# Nanobody contacts on a charged helix of ribosome small subunit-dependent GTPase A

A helix that mixes acidic and basic side chains poses a difficult chemical problem. Its charges are well solvated by water, so a binder that covers them must supply replacement partners while fitting closely against their carbon stems. The site examined here is such a surface, on ribosome small subunit-dependent GTPase A from Bacillota (the sequence may be a single domain), and the binder is a 120-residue nanobody. All structures and binding effects are computed from modelled interfaces, and none is measured.

Target sequence: MNKIDMYSVGLTERFVEEAKIYEGLNTGRISSQYKDLYKVITAAGELTAEISGKFRYHARAMSEYPAVGDFVMLDRTDNSTGNGVIHHVLTRKSAFARKVAGTTNDMQIVAANIDIVASQSRRAKFSNRLRKI

Starting nanobody: QVQLQESGGGLVQPGGSLRLSCAASGSISSDNFMGWYRQTPGNQRELVATIFSDGVTIYADSLKGRFTISRENAENTVYLQMNSLKPEDTAIYYCKYTQLRGNYYNPPYWGQGTQVTVSS

Backbone model:
Amino acid sequence: MNKIDMYSVGLTERFVEEAKIYEGLNTGRISSQYKDLYKVITAAGELTAEISGKFRYHARAMSEYPAVGDFVMLDRTDNSTGNGVIHHVLTRKSAFARKVAGTTNDMQIVAANIDIVASQSRRAKFSNRLRKI
Amino acid sequence: QVQLQESGGGLVQPGGSLRLSCAASGSISSDNFMGWYRQTPGNQRELVATIFSDGVTIYADSLKGRFTISRENAENTVYLQMNSLKPEDTAIYYCKYTQLRGNYYNPPYWGQGTQVTVSS
């Protein structure tokens, strides 16, 4: 299987630098979310992933959860052994947020790092998913 | 072109402290990150700490709590405060500077390195 150039999906040296502290994990970018499942683009392709139980236990706000455009660190690069497990969300360069309907002032990240464009073909994929939000 | 001026290394006793500094000058962009790597003989440079121009910091897990990185953006200067130094911290410490120019990050600039020696 051909490797995906992660720079073509918006990876930059800022995120590469941060990723270095997470030995043994793989870098990916969230391309879509539905309920508790995420599609994550990695160098080996796109996979379905979920957040780790530890992540869910420690999260204190909706804004901490992965969103479309986030860079994440996860345990695998394909689904041959099940869903991938997202352990960390890398620090966002930018984010759009909204209030969560029916809650106090809790905020949800709608999209992250959208000023970091992917290649032309992959840009269309990200743009369509952002418009659904 | 970017030039880096490192200072602050030297010889200290175990338990001591040092403060490294690195000043970047020349064609500086507002979107950059600076940090410190260290290297012992026969090994690759390893990340110590990085600070971004927006204030975000990252640290190698093994060094967190003893070392603190900070920066002065007006002078494009980064500092590494090293406390509770141990003999295993003995290494050459290199300043690294990376900046966004246009739509791309340039290859990193490296300082000449400064020796930190913690006598056992």

Numbering is sequential along each chain and follows no antibody scheme. Every edit is in the binder, and each variant is made from, and compared with, the best design so far.

## CDR1 and CDR2 along the helix

In the starting model, target E17 takes hydrogen bonds from binder Y37 and T50 and forms a salt bridge with binder K96. Nearby, binder F52 and D54 engage target R14.

With F33->W + Y105->F, predicted binding is much weaker. Binder F33 in CDR1 originally lies against target E13 and E17, and Y105 in CDR3 against target T12, E13 and R14. The variant has no reliable pose. The larger indole may crowd the helix, or the lost hydroxyl may matter, but the pair cannot separate these effects.

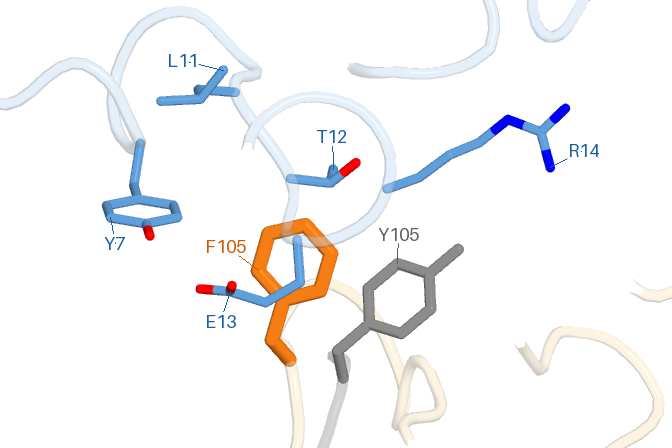
Y105->F is laid onto the earlier pose near target Y7, T12, E13 and R14, with the old side chain gray, the new one orange and target residues blue. The close-ups each come from a single predicted structure, whose polar contacts are dashed; only those that persist from model to model count as bonds in the text.

T50->A + D54->Q is predicted to bind far worse. Both edits remove a polar interaction from CDR2: alanine cannot repeat the hydrogen bond from T50 to target E17, and glutamine lacks the charge that pairs D54 with target R14. Either loss could explain why no dependable complex emerges.

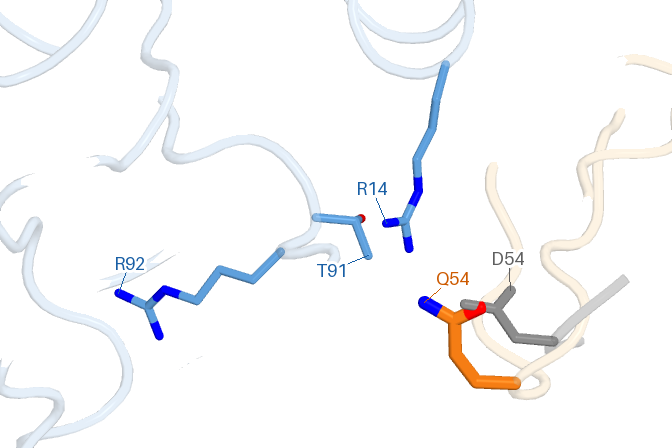
D54->Q is shown with target R14, T91 and R92.

For F33->I + Y59->H, predicted affinity decreases sharply, and the binder's placement is uncertain. Y59 in CDR2 only grazes target I21, whereas F33 covers target E13 and E17. Exchanging that flat ring for a branched chain is the likelier cause, although it is not tested alone.

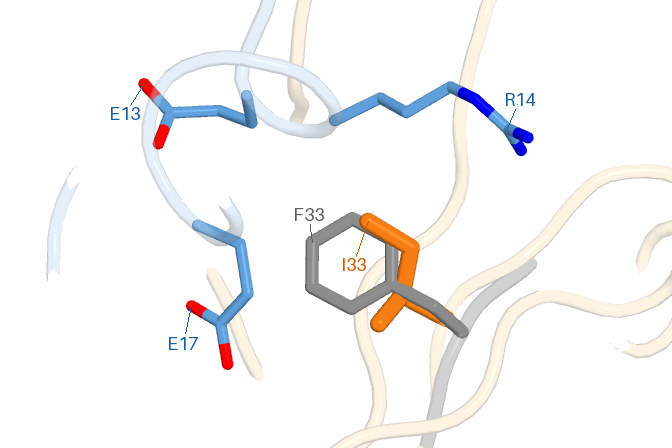
F33->I is overlaid on the earlier pose beside target E13, R14 and E17.

## CDR3 and the neighbouring CDR2 contacts

With Q99->R + Y104->K, predicted binding is stronger, and both edits are carried forward. Neither CDR3 position previously holds a steady contact. R99 still has none, and K104 only brushes target Y7, L11 and E13. The larger changes lie elsewhere: binder T98 settles against target E13, and L100 against target E13 and R14. In exchange, the binder loses the D31 salt bridge to target K93, along with packing by F52 on target E17 and V56 on target T91. Added positive charge may suit the nearby acidic residues, or the loop may simply sit better, and neither edit can be credited alone.

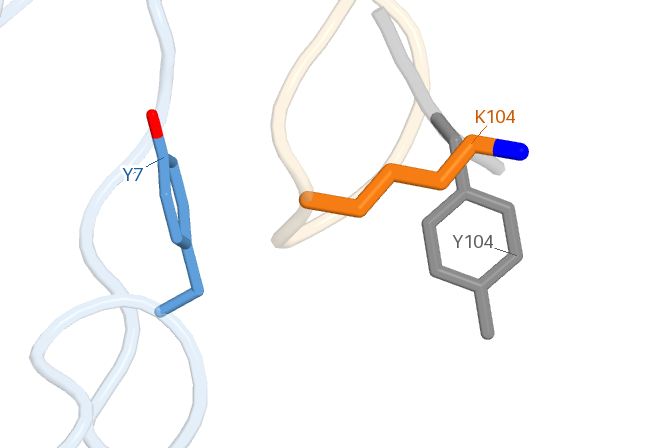
Y104->K appears beside target Y7, with the old binder laid onto the new pose.

D54->K + G102->E makes predicted binding much weaker and leaves no trustworthy pose. Lysine puts a positive charge where binder D54 paired with target R14. G102, which lightly touches target T12, becomes an acid in a loop close to target E13. Repulsion is plausible at both places.

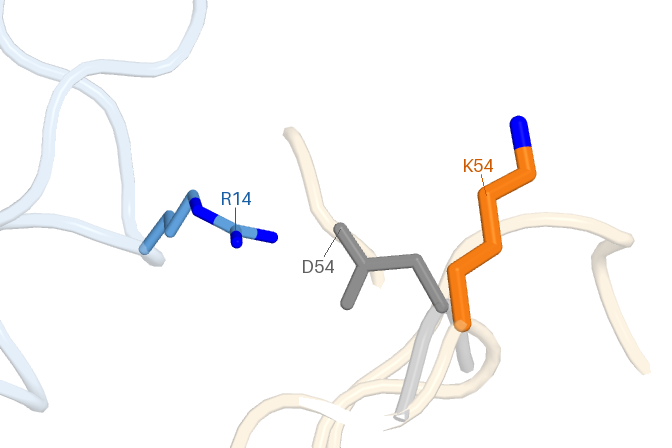
D54->K is placed on the earlier pose next to target R14.

Predicted affinity also decreases steeply with I58->H + L100->Y. Binder I58 in CDR2 rests on target E18 and I21, and L100 on target E13 and R14. Both aliphatic chains become rigid, more polar rings that may fit these surfaces poorly, but the model is too uncertain to locate a clash.

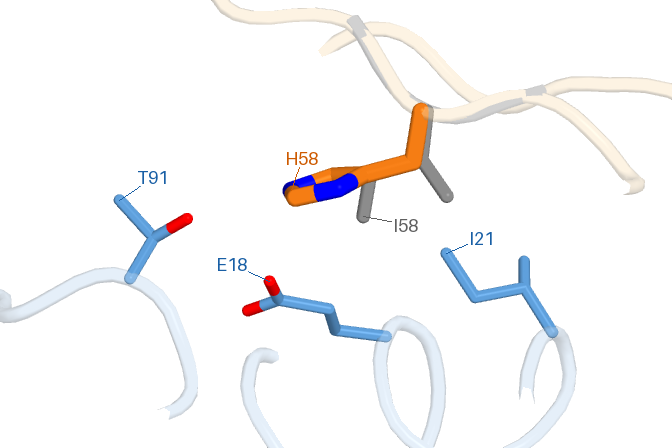
I58->H is superposed on the earlier pose among target E18, I21 and T91.

T50->A + L100->F is predicted to bind much worse, again without a well-defined complex. The binder gives up the T50 hydrogen bond to target E17 and brings a ring to the L100 contact with target E13 and R14. Each edit resembles one in an earlier weakened pair, so both remain suspect.

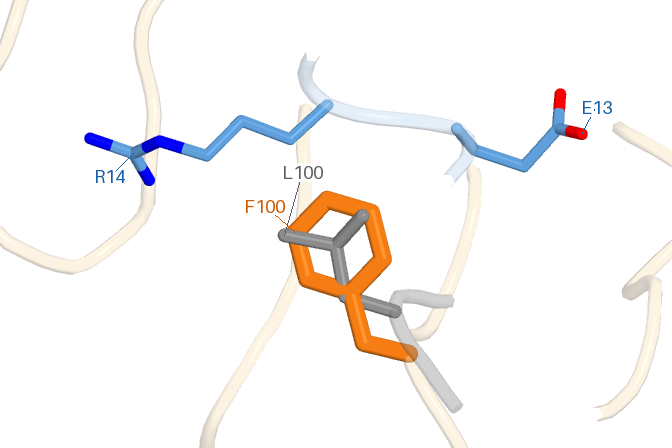
L100->F is laid onto the earlier pose by target E13 and R14.

## CDR3 beside target Y7 and E13

On its own, K104->P gives much weaker predicted binding. Proline packs against target Y7, which lysine only skimmed, and binder Y105 gains contact with target E13. Binder N103 and N106 lose their packing on target G10 and E13, respectively. This exchange does little to explain so large a drop. The lost positive charge or proline's restricted backbone may be responsible.

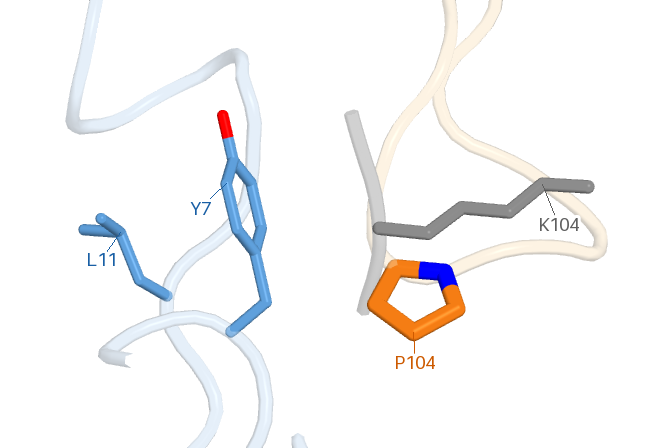
K104->P is shown near target Y7 and L11.

With T98->S + L100->I, predicted affinity increases, and this becomes the best design so far. Both new side chains touch the target more lightly than the old ones: S98 at target E13, and I100 at target T12, E13 and R14. The binder loses packing by N103 and N106, but the backbone of R101 and G102 now hydrogen-bonds to target E13, as does N106. The pair may let CDR3 wrap this glutamate with polar groups, a useful trade for direct packing.

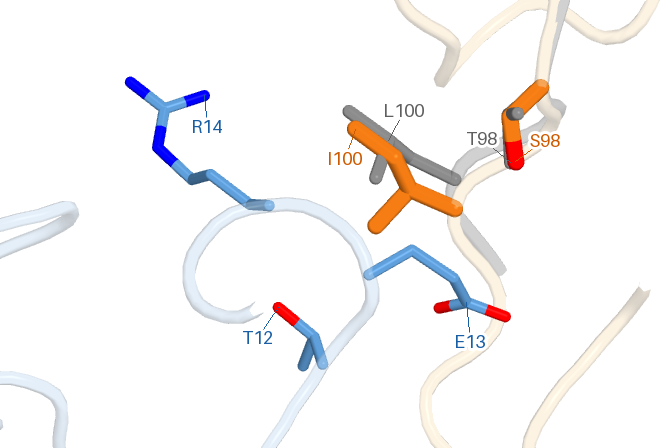
T98->S + L100->I is shown with target T12, E13 and R14.

R101->E leaves predicted binding about the same and is not retained. Binder R101 reaches target E13 through its backbone, whereas E101 merely brushes target T12. The G102 hydrogen bond also disappears, while binder N106 adds a backbone hydrogen bond and packing to target E13. That compensation may explain why even a charge reversal is tolerated.

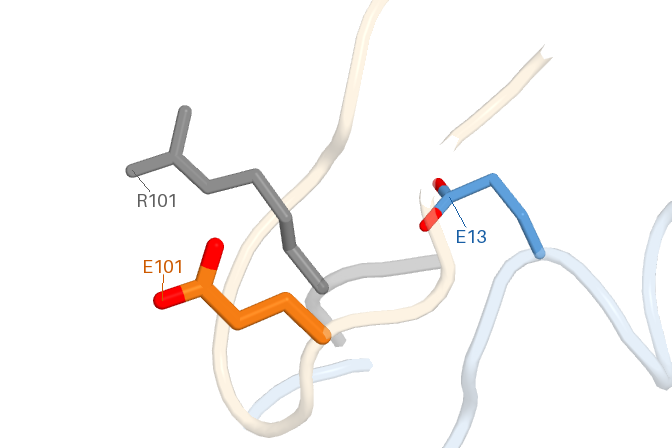
R101->E appears beside target E13.

## The surface around target R14 and E17

F52->E + D54->Y is predicted to bind far worse, with no credible pose. Originally, binder F52 lies on target R14 while D54 pairs with its charge. The variant still offers an acid and a ring, but in exchanged positions, which suggests that their geometry matters as much as their presence.

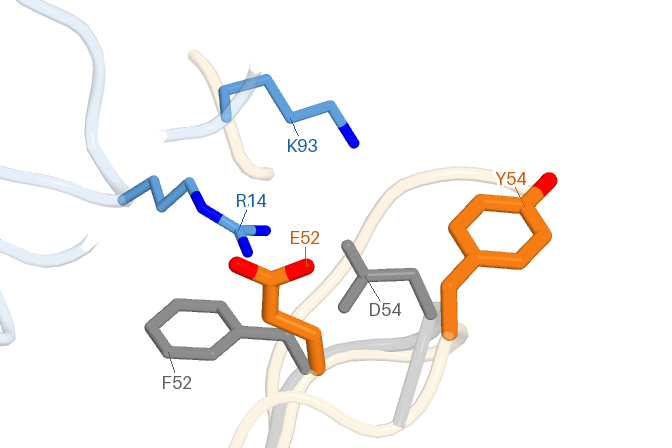
F52->E + D54->Y is overlaid on the earlier pose near target R14 and K93.

For F33->W + I58->V, predicted affinity decreases greatly. The ring covering target E13 and E17 grows, and the chain resting on target E18 shortens. Crowding at one site or a gap at the other is possible, but no reliable structure is available to distinguish them.

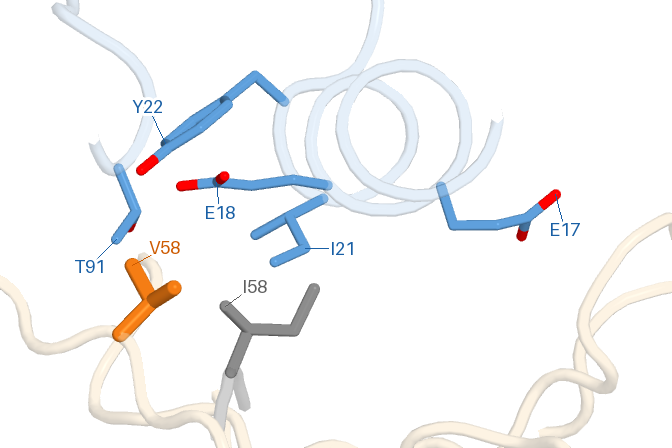
I58->V is shown among target E17, E18, I21, Y22 and T91.

Predicted binding is much weaker with F33->N + G102->V. Binder N33 contacts target R14 instead of E13 and E17, and framework Y37 loses its packing on target E17. In CDR3, V102 packs on target E13 in place of glycine's backbone hydrogen bond. Binder R101 also loses its bond to that glutamate, while I100 gains a backbone-to-backbone one, and R101 replaces Y105 against target Y7. Uncovering target E17 is a plausible cost, although the CDR3 changes may contribute.

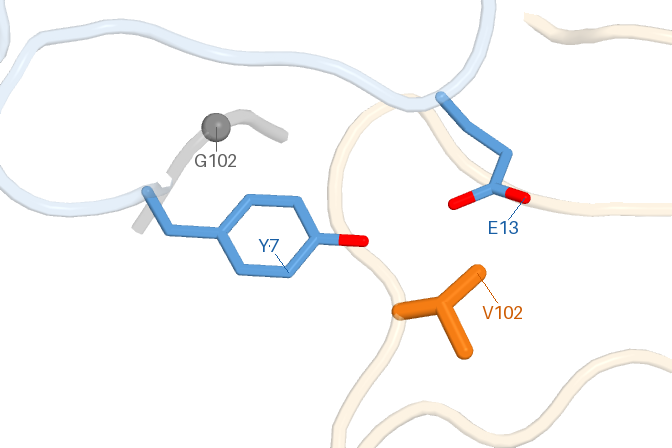
G102->V is drawn with target Y7 and E13, with the old binder laid onto the new pose.

F33->R + I58->H is predicted to bind much worse. Arginine could in principle pair with target E13 or E17, which F33 covers, and histidine offers a polar group where I58 meets target E18. Yet the binder finds no convincing placement, suggesting that polar complementarity does not readily replace nonpolar fit here.

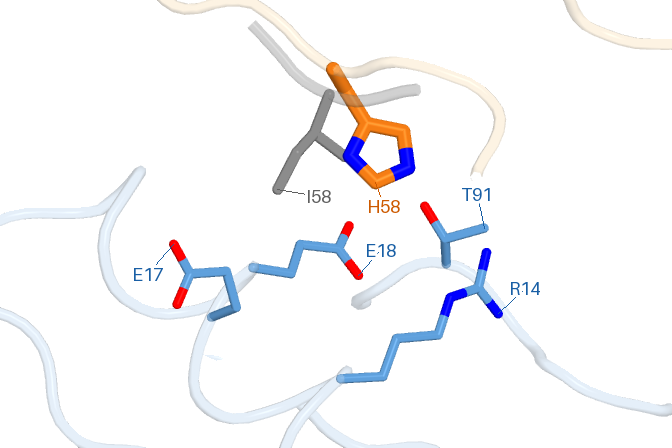
I58->H is shown near target R14, E17, E18 and T91.

With Y59->V + G102->L, predicted affinity is essentially unchanged, so the best design so far stands. Binder position 59 still only grazes target I21. L102 packs on target E13, and the hydrogen bonds from binder R101, G102 and N106 to that residue are lost, as is Y105 packing on target Y7. Binder I100 gains packing on target T12 and a backbone-to-backbone bond with target E13. This rearrangement resembles the one with V102, pointing toward F33->N as the main liability in that earlier pair.

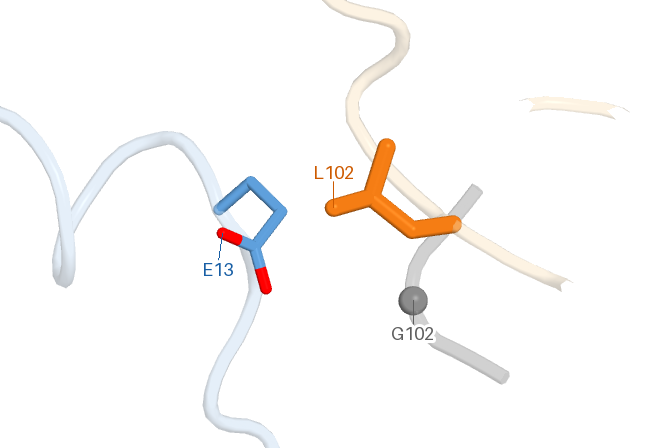
G102->L appears next to target E13, with the old binder laid onto the new pose.

F33->N + N103->Y yields far weaker predicted binding and an unresolved pose. Binder N103 has only a glancing contact with target Y7, and tyrosine adds considerable bulk there. Losing the F33 ring from target E13 and E17 would fit the other results at that position.

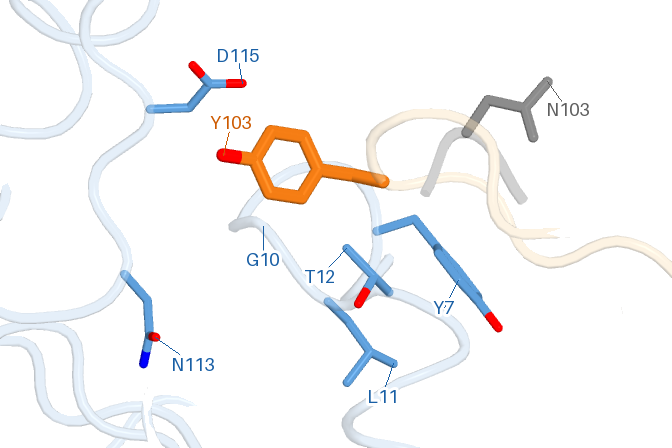
N103->Y is superposed on the earlier pose near target Y7, G10, L11, T12, N113 and D115.

## The base of CDR3 and the CDR2 strand

P108->S is predicted to bind better and is carried forward. Neither proline nor serine at this CDR3 position steadily touches the target. Elsewhere, binder N103 gains a backbone hydrogen bond to target E13, N106 packs on the same residue, and K104 replaces Y105 against target Y7. The effect appears indirect, perhaps because releasing proline's constraint lets the loop settle around the glutamate.

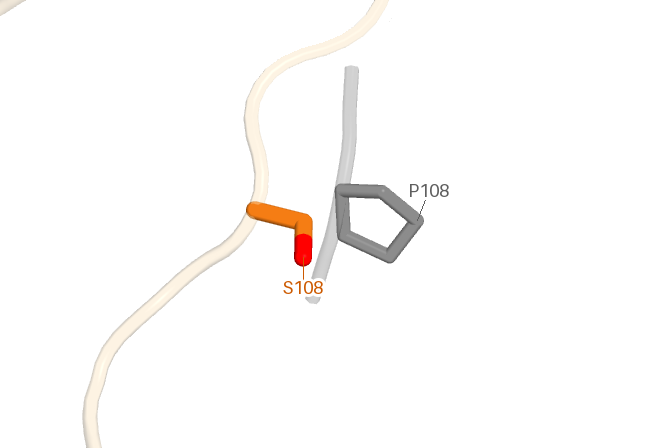
P108->S is shown with no target residue close enough to be drawn.

With T50->N alone, predicted affinity decreases sharply. Asparagine keeps the hydrogen bond to target E17 but not threonine's packing against it. Binder Y37 also loses packing on target E17, and F33 on target E13, while I100 gains some on the latter. A hydrogen bond thus seems insufficient, and threonine's compact, branched shape probably helps its neighbours fit.

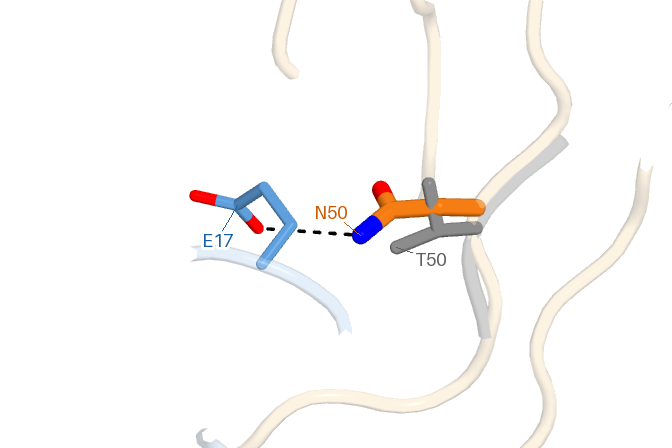
T50->N is shown beside target E17.

## The assembled interface

The best design overall carries T98->S + Q99->R + L100->I + Y104->K + P108->S, all in CDR3. It is predicted to bind far better than the starting nanobody, and its interface is modelled with confidence.

Final nanobody: QVQLQESGGGLVQPGGSLRLSCAASGSISSDNFMGWYRQTPGNQRELVATIFSDGVTIYADSLKGRFTISRENAENTVYLQMNSLKPEDTAIYYCKYSRIRGNKYNPSYWGQGTQVTVSS

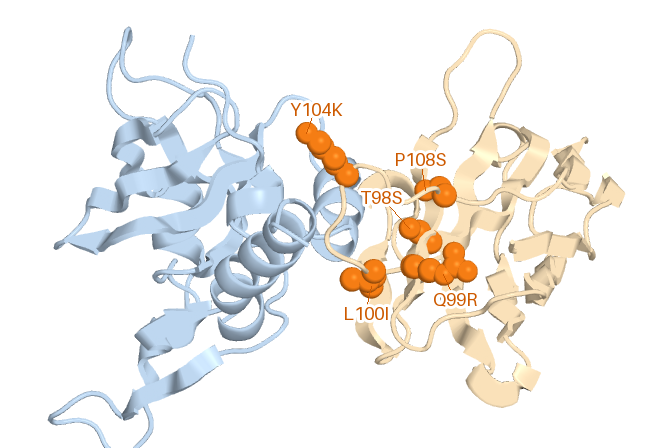
The whole final complex shows the target in pale blue and the binder in pale orange, with side chains that differ from the start as orange spheres.

The predictions favor enclosing target E17 with both polar partners and close packing. The binder supplies a phenyl ring at F33, hydroxyls at Y37 and T50, and a positive charge at K96, even though K96 also lies near target K20. Beside this core, they favor the ring of F52 on target R14 and an acid at binder position 54, which bridges target R14 and K93. Aliphatic binder L47 and I58 cover target I21, with I58 also reaching target E18.

In CDR3, the predictions favor a loop that offers target E13 hydrogen bonds from the backbone of residues 101 to 103 and from N106. Serine suits binder position 108, and K104 packs on target Y7 while forming a salt bridge with target D5. Binder positions 59, 101 and 102 tolerate at least some change.

The clearest edits to avoid are T50->N and K104->P, each of which greatly weakens predicted binding by itself. Replacing binder F33, F52, D54 or I58, or placing an aromatic ring at position 100, is also disfavored, although that evidence comes entirely from paired edits.